# Side chains at the interface of a minibinder and a four-helix bundle

The target was a bacterial four-helix bundle protein.

Target sequence: MDGKANSTDSLGNYRVYLTARQLFDAFWDDSEILGRDVRGRELVRQQARSLDSICANIEEGYGRGFGKEWPQYLCIARGSARESRGRYERCARLLPAEVLAERTSALNQVIGGLTKTILTAERKLAAKR

Starting minibinder: MIEESDLNNPKIKEAVAEIMREGKEKLSPEKFKEFKKEEKELKEEFGADVAVILKLFLEAALA

Predicted complex (target, then binder):
């Protein structure tokens, strides 16, 4: 099932979404590190929620009438990405420096890619009016 | 994570071709001519992500 439907209906062609998915997958390891410290443990649930929200809002925009509400959902996803980036930065004392740098770099890519897509989509949709 | 050669990816090329086929079927000749210009520009700007953006543009043009 997995490999044959993705070429026509999948966000698999959107690098921002793929990066967001990979960020959530990588967070499983980060959550284990954070969970070793009581201060980090308090942040794990919040970080899981905001990282998942990036993916979920891209998915929701895609599913709800692509082209009409999509920029609004991408704006929400971008907000969640900024929230996730800020929380990683505040975890700097609890995470290896190279992990933090890698996650921050990926989140910067997500934010930049969402911004570019939002601006292009808004321009096109505004021209329709 | 995502490679620069992704625009030559057969799955991306196939997705773009499907969108262009739909555009040819559903858009007036005049709108389709404009859509083809947009495809060329969007490929350069978005690379491998072009299919998702093209779908947005097609939906906007059909409205």
């Amino acid at each position: 099932m997995d490999g044959k439907a993705n070429s026509t209906d999948s966000l698999g062609n959107y690098r921002v979404y793929l990066t967001a998915r990979q960020l959530f997958d990588a967070f499983w390891d980060d959550s284990e590190i954070l969970g070793r410290d009581v201060r980090g443990r308090e942040l794990v649930r919040q970080q899981a929620r905001s990282l998942d929200s990036i993916c979920a809002n891209i998915e929701e925009g895609y599913g709800r009438g692509f082209g009409k509400e999509w920029p609004q959902y991408l704006c929400i996803a971008r907000g969640s990405a900024r929230e996730s980036r800020g929380r990683y930065e505040r975890c700097a004392r609890l995470l290896p420096a190279e992990v933090l740098a890698e996650r921050t770099s990926a989140l910067n890519q997500v934010i930049g890619g969402l911004t570019k897509t939002i601006l292009t989509a808004e321009r096109k949709l505004a021209a329709k009016r | 994570m995502i490679e620069e050669s992704d625009l030559n990816n057969p799955k991306i090329k196939e997705a773009v071709a499907e969108i262009m086929r739909e555009g040819k079927e559903k858009l007036s000749p005049e709108k389709f001519k404009e859509f083809k210009k947009e495809e060329k520009e969007l490929k350069e700007e978005f690379g491998a992500d072009v299919a998702v953006i093209l779908k947005l543009f097609l939906e906007a043009a059909l409205a």

All structures and outcomes here were computed predictions, and none was checked by experiment.

## The binder's contacts with target Arg15, Phe66 and Thr120

The first mutant combined Asp49→Gln and Glu59→Val in the binder's fourth helix. Asp49 had rested against target Tyr14 and Arg15, hydrogen bonding to the arginine's backbone, while Glu59 had touched target Phe66. It ranked worse than the starting design, which remained the template. No reliable binding arrangement was predicted, though the longer glutamine may have fitted that hydrogen bond poorly.

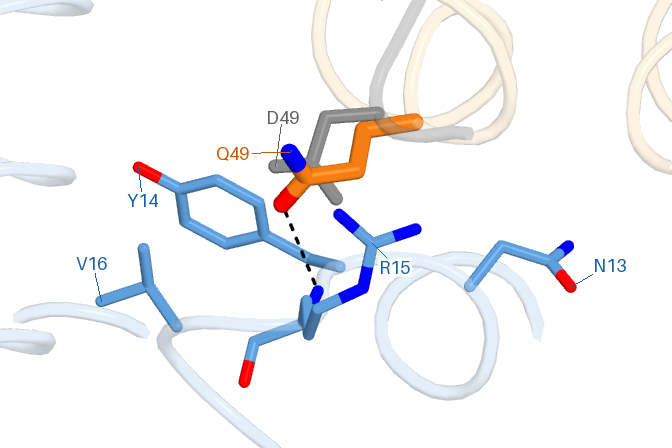
Asp49→Gln near target Tyr14 and Arg15, with the old side chain gray, the new one orange and target residues blue. These views use one predicted model apiece and draw its polar contacts as dashes; a bond that most other predictions lack is treated as absent in the text.

Asp49→Glu changed the same hydrogen-bonding residue, while Leu56→Ala shortened a side chain lying against target Phe66 and Trp70. The pair ranked worse and could not be placed confidently on the target. Keeping the negative charge was evidently not enough, but either glutamate's extra length or the smaller nonpolar surface could have been responsible.

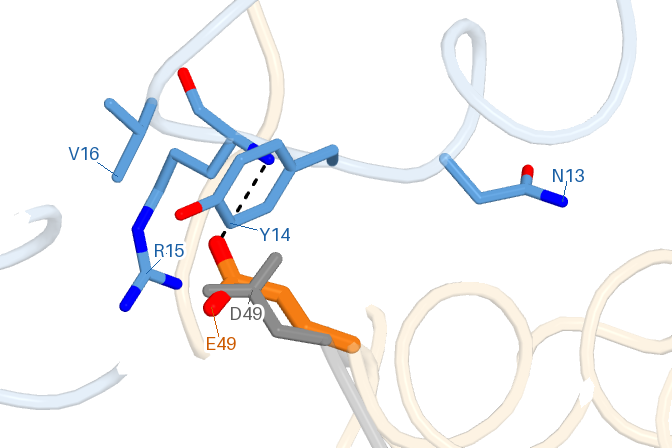
Asp49→Glu beside target Asn13, Tyr14, Arg15 and Val16.

Next, Asp49→Tyr and Glu59→Leu revisited the contacts with target Tyr14, Arg15 and Phe66. This mutant also ranked worse, with its position uncertain. A bulky, neutral ring was probably a poor substitute for a compact carboxylate beside the target backbone.

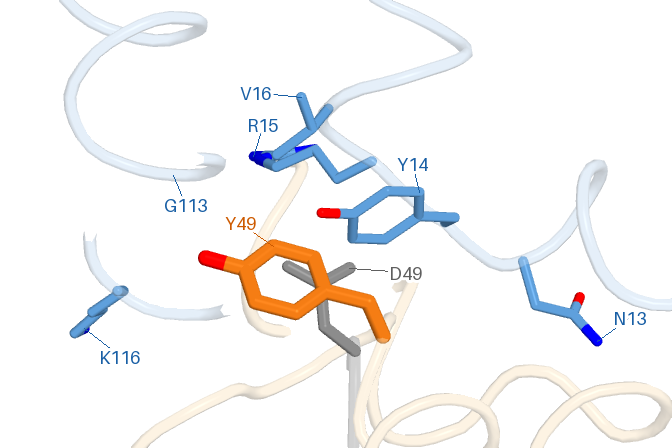
Asp49→Tyr with target Tyr14, Arg15, Gly113 and Lys116.

Met1→Tyr came with Phe46→Asp. Met1, in the binder's terminal loop, had no consistent partner, whereas Phe46 in the third helix lay across target Lys116, Thr117 and Thr120. The ranking was worse, and no dependable complex emerged. Lysine and threonine offer nonpolar carbons that a phenyl ring can cover, and a short, charged aspartate probably could not do that job.

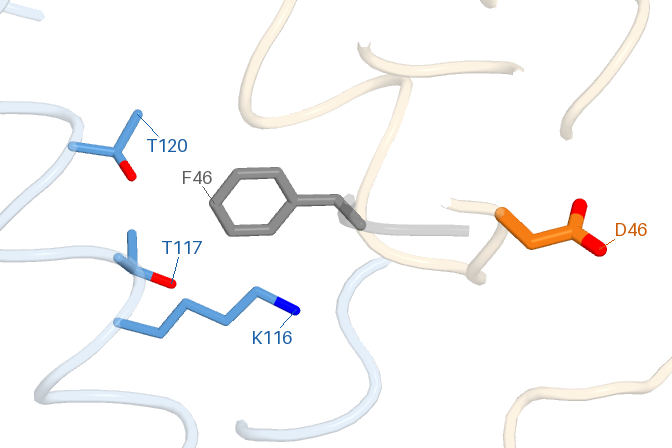
Phe46→Asp, overlaid on the template's pose, near target Lys116, Thr117 and Thr120.

## The fourth helix along target Trp70 and Lys124

Ala48→His altered a loop residue that grazed target Asn13 and Arg15, and Ile53→Tyr replaced a helical residue resting on target Trp70. Together they ranked worse, leaving the starting design as template. The binder's placement was unresolved, so crowding by either new ring was only a possible explanation.

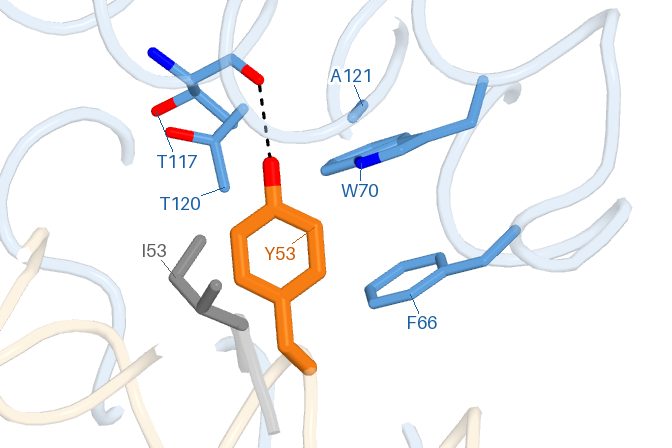
Ile53→Tyr among target Phe66, Trp70, Thr117, Thr120 and Ala121.

Ala51→Thr and Val52→Ile changed neighbors in the fourth helix. Ala51 had made no lasting contact, and Val52 had met target Asn13, Tyr14 and Trp70. This mutant ranked far better and became the template.

Ile52 nestled among target Tyr14, Tyr62, Phe66 and Trp70, while Thr51 only brushed target Ser10 and Asn13. Binder Ile53 also reached target Thr120, and binder Lys55 reached target Ser10. Isoleucine keeps valine's branched shape and adds one carbon, which plausibly filled the aromatic pocket more completely, although the two substitutions were not tested separately.

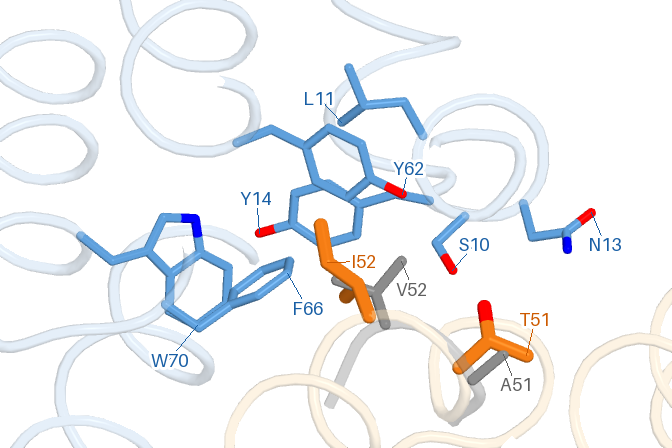
Val52→Ile and Ala51→Thr with target Ser10, Asn13, Tyr14, Tyr62, Phe66 and Trp70.

Thr51→Ala removed the threonine that brushed target Ser10 and Asn13, and Ala60→Ile enlarged a residue touching target Lys124 near the end of the helix. The result ranked better, so the template now carried Ala51, Ile52 and Ile60.

Ile60 contacted target Gly67, Lys124 and Leu125, and binder residues 60 and 63 formed backbone hydrogen bonds with target Lys128. Ala51 only grazed target Asn13. Binder Leu56 gained target Gly67, binder Ile53 exchanged target Trp70 and Thr120 for Thr117, and binder Lys55 left target Ser10. The wider nonpolar contact at position 60 probably outweighed the losses, and threonine at 51 appeared dispensable.

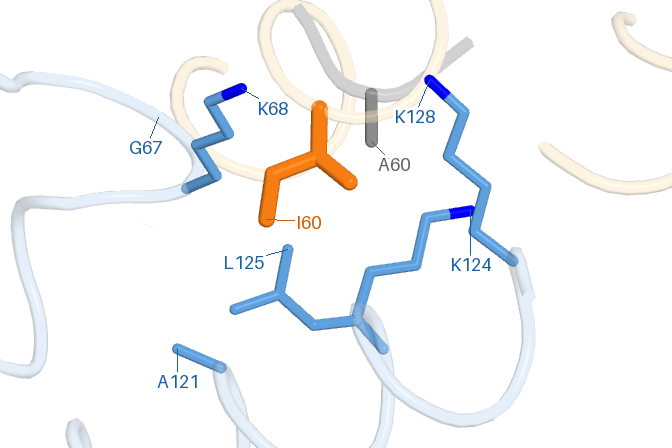
Ala60→Ile near target Gly67, Lys124, Leu125 and Lys128.

Leu56→Glu and Ile60→Gly fell one helical turn apart. Leu56 had covered target Phe66, Gly67 and Trp70, and Ile60 had covered target Gly67, Lys124 and Leu125. The mutant ranked far worse and gave no trustworthy pose. Burying a charge against aromatic rings is costly, and glycine both removes packing and tends to loosen a helix, so both may have contributed.

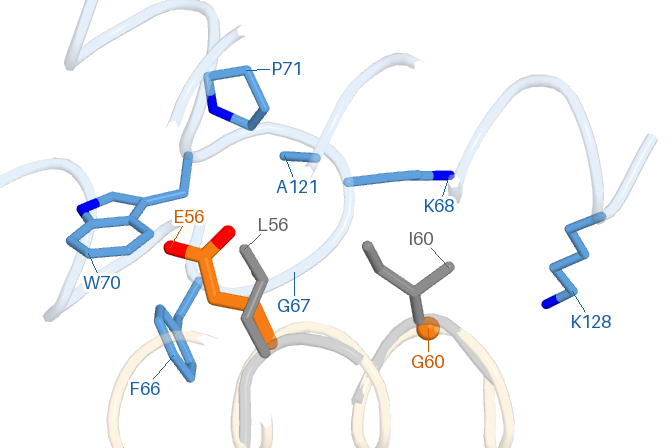
Leu56→Glu and Ile60→Gly, overlaid on the template's pose, with target Phe66, Gly67, Trp70 and Lys128.

## Around target Tyr14 and across to Thr120

Ala15→Thr, in the second helix, accompanied Ile52→Lys. Ala15 had scarcely reached target Asn13, while Ile52 sat among target Leu11, Tyr14, Tyr62, Phe66 and Trp70. A far worse ranking followed, without a well-defined complex. The likelier cause was lysine's charged tip, which would have to shed water to enter this largely aromatic pocket.

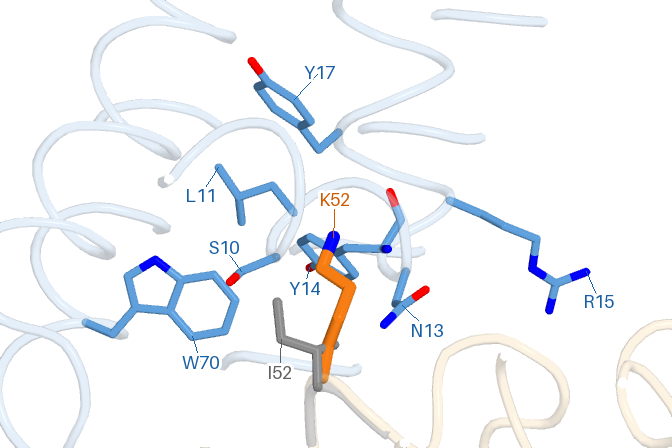
Ile52→Lys, overlaid on the template's pose, near target Leu11, Tyr14 and Trp70.

Phe46→Ala was paired with Asp49→Asn. Phe46 had spanned target Lys116, Thr117 and Thr120, and in this template Asp49 made a salt bridge to target Arg15 as well as the backbone hydrogen bond. The pair ranked far worse. New contacts could not be assigned reliably, but losing the ring's packing, the aspartate's charge or both offered a reasonable explanation.

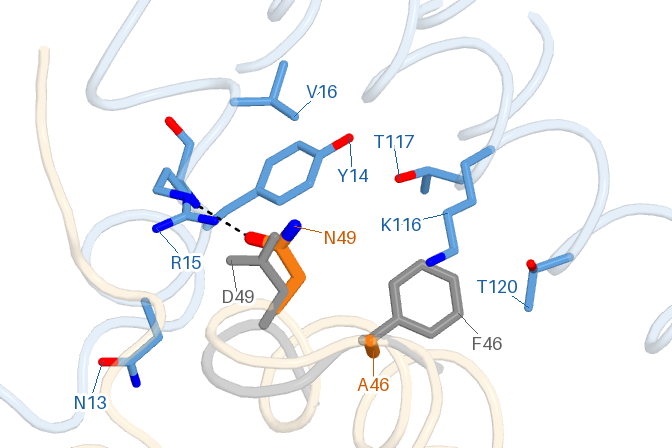
Asp49→Asn and Phe46→Ala with target Tyr14, Arg15, Lys116, Thr117 and Thr120.

Asp49→Pro replaced the partner of target Arg15, and Leu56→Phe replaced the leucine on target Phe66, Gly67 and Trp70. This combination ranked far worse. The binder shifted, and Pro49 made no stable contact, although Phe56 touched target Phe66, Trp70, Ala121, Lys124 and Leu125. Binder Glu45, Phe46 and Ile60 lost packing against target Lys116, Thr117 and Gly67, respectively. Proline cannot form a salt bridge and constrains the backbone, which may have outweighed the ring's broader reach.

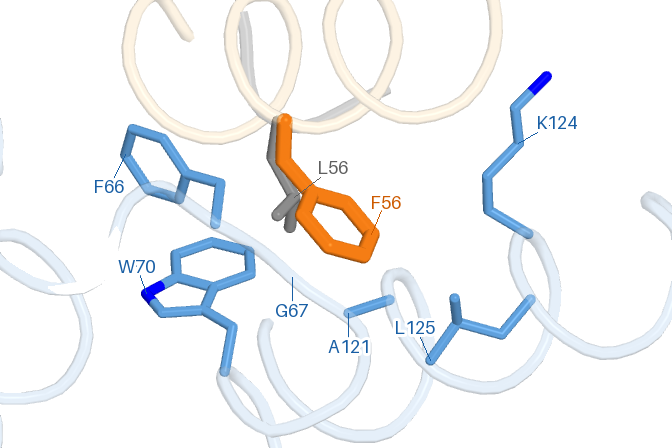
Leu56→Phe among target Phe66, Trp70, Ala121, Lys124 and Leu125.

Ala48→His and Phe57→Asn changed residues that lay against target Arg15 and against target Thr120 and Lys124, respectively. Relative to the template, the mutant ranked far worse. In a shifted pose, His48 only skimmed target Asn13 and Arg15, and Asn57 retained target Lys124 alone. Binder Phe46 also lost target Thr117. A small polar amide probably covered this patch poorly, though the histidine may have shared the blame.

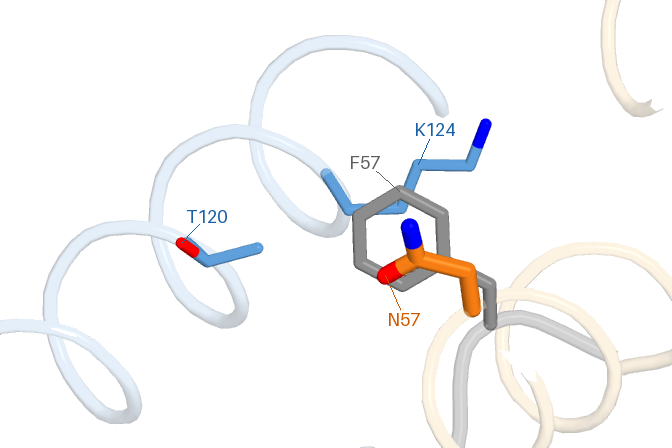
Phe57→Asn beside target Thr120 and Lys124.

Asp49→Pro and Ile52→Lys together altered the salt bridge to target Arg15 and the occupant of the pocket around target Tyr14 and Trp70. They ranked far worse, and the prediction did not settle on a binding mode. Presumably two neighboring anchors, one polar and one nonpolar, had been disrupted at once.

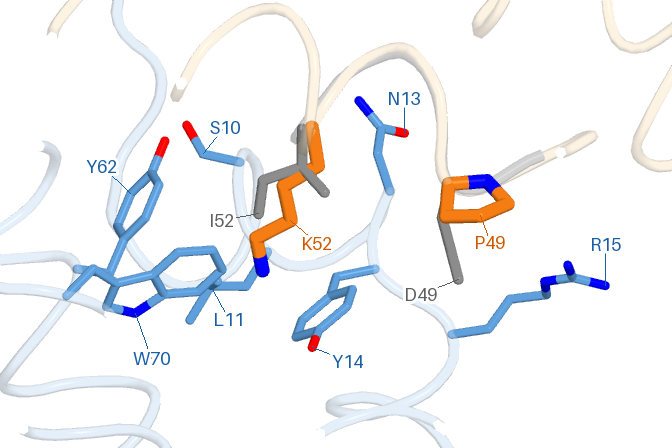
Ile52→Lys and Asp49→Pro, overlaid on the template's pose, with target Tyr14, Arg15, Tyr62 and Trp70.

Asp49→Gly and Ile60→Asn lay toward opposite ends of the fourth helix. The aspartate had engaged target Tyr14 and Arg15, and the isoleucine target Gly67, Lys124, Leu125 and Lys128. Again the ranking was far worse, with no secure placement. Glycine offered no charge to the arginine, and asparagine probably suited the nonpolar patch less well than isoleucine.

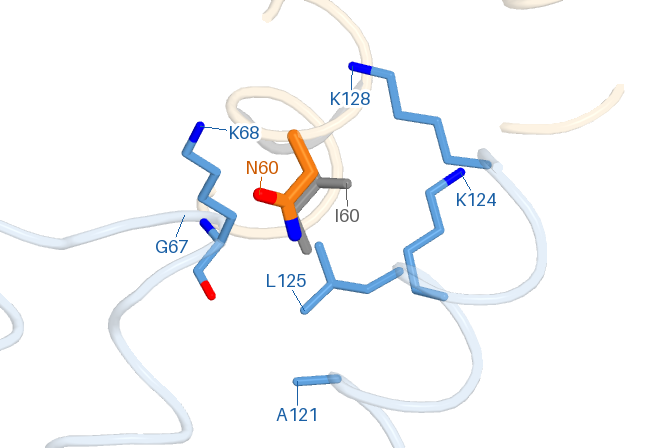
Ile60→Asn, overlaid on the template's pose, near target Gly67, Lys124, Leu125 and Lys128.

## The surface between target Phe66 and Leu125

Ala48→Ile and Phe57→Ile returned to the loop residue on target Arg15 and the ring on target Thr120 and Lys124. The mutant ranked about the same, and the template was kept. Both isoleucines preserved those contacts, and binder Ile60 additionally met target Ala121. Position 57 therefore seemed to need nonpolar bulk more than aromaticity, and position 48 appeared able to accept something larger than alanine.

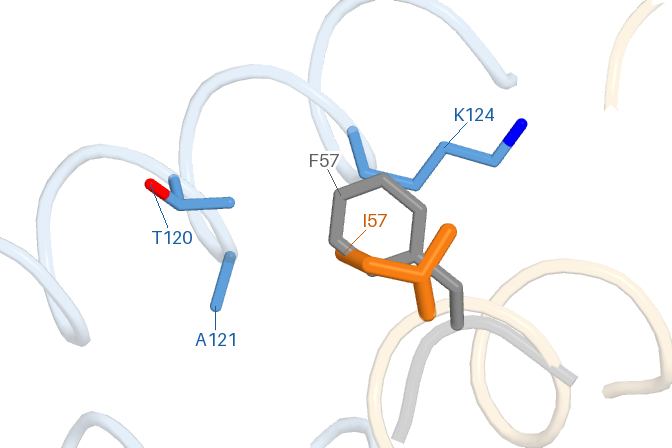
Phe57→Ile with target Thr120, Ala121 and Lys124.

Ile12→Asn changed a second-helix residue touching target Asn13, while Leu56→Phe again replaced the leucine on target Phe66, Gly67 and Trp70. This mutant ranked better, and both substitutions entered the template.

Asn12 made a backbone hydrogen bond with target Asn13. Phe56 kept the leucine's partners and added target Ala121, Lys124 and Leu125. Binder Glu18 gained target Thr8, binder Ile52 traded target Phe66 for Ser10, and binder Ile53 traded target Thr117 for Trp70. The larger ring plausibly helped by bridging two parts of the target, though Asn12 may also have contributed. Its success here pointed to proline as the problem in the earlier Phe56 mutant.

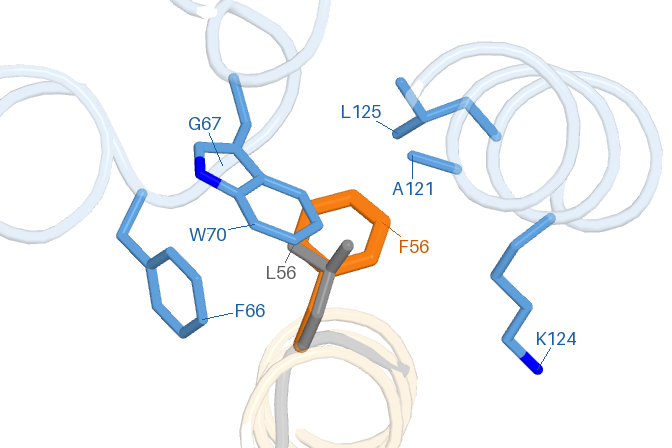
Leu56→Phe with target Phe66, Gly67, Trp70, Ala121, Lys124 and Leu125.

Phe56→Glu and Ile60→Ala replaced that bridging ring and the isoleucine against target Gly67, Lys124, Leu125 and Lys128. The pair ranked far worse and was not carried forward. No credible pose was obtained, but as with the earlier glutamate at 56, adding charge while removing nonpolar bulk probably undermined this patch.

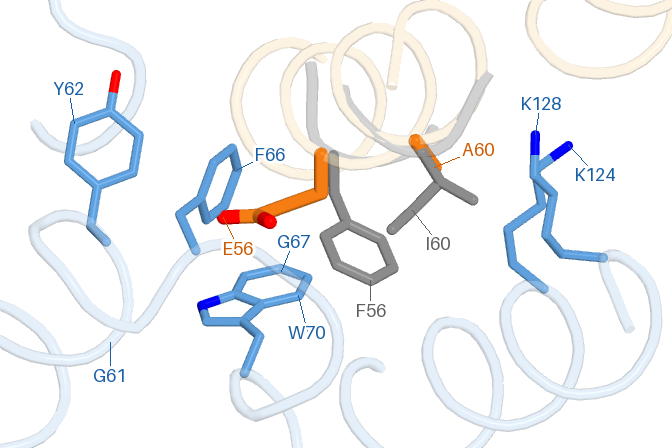
Phe56→Glu and Ile60→Ala, overlaid on the template's pose, near target Phe66, Trp70, Lys124 and Lys128.

## The interface as a whole

The best design carried Ile12→Asn, Val52→Ile, Leu56→Phe and Ala60→Ile. It ranked far better than the start, and its interface was predicted with confidence.

Final sequence: MIEESDLNNPKNKEAVAEIMREGKEKLSPEKFKEFKKEEKELKEEFGADVAIILKFFLEIALA

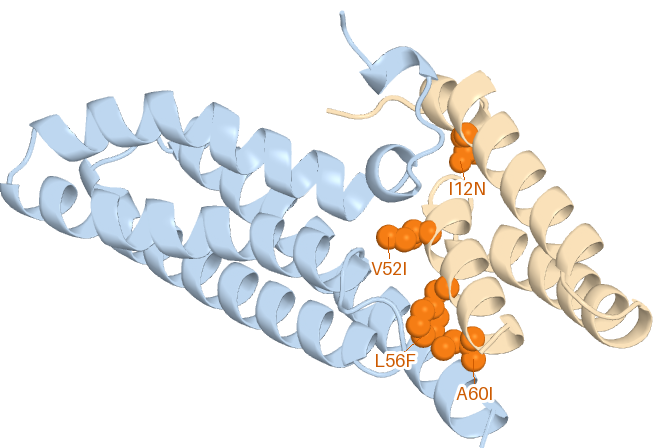
The final complex, with the target pale blue, the binder pale orange and side chains differing from the start as orange spheres.

The predictions favored a broad nonpolar face on the binder's fourth helix: isoleucine at 52 among target Tyr14, Tyr62 and Trp70, phenylalanine at 56 between target Phe66 and Leu125, and isoleucine at 60 beside target Gly67 and Lys124. Binder Phe46, Ile53 and either phenylalanine or isoleucine at 57 extended this face around target Thr120.

At the edge they favored aspartate at binder position 49, whose short, charged side chain suited target Arg15. Every mutant lacking it ranked worse or far worse, although each carried a second substitution. The best model also had binder Asn12 hydrogen bonded to target Asn13, and salt bridges from binder Glu38 and Glu45 to target Lys124 and Arg123, respectively.

Within the limits of paired substitutions, the predictions argued against charge at binder positions 52 and 56, small or polar side chains at 46, 56, 57 and 60, and, less clearly, histidine at 48 or tyrosine at 53.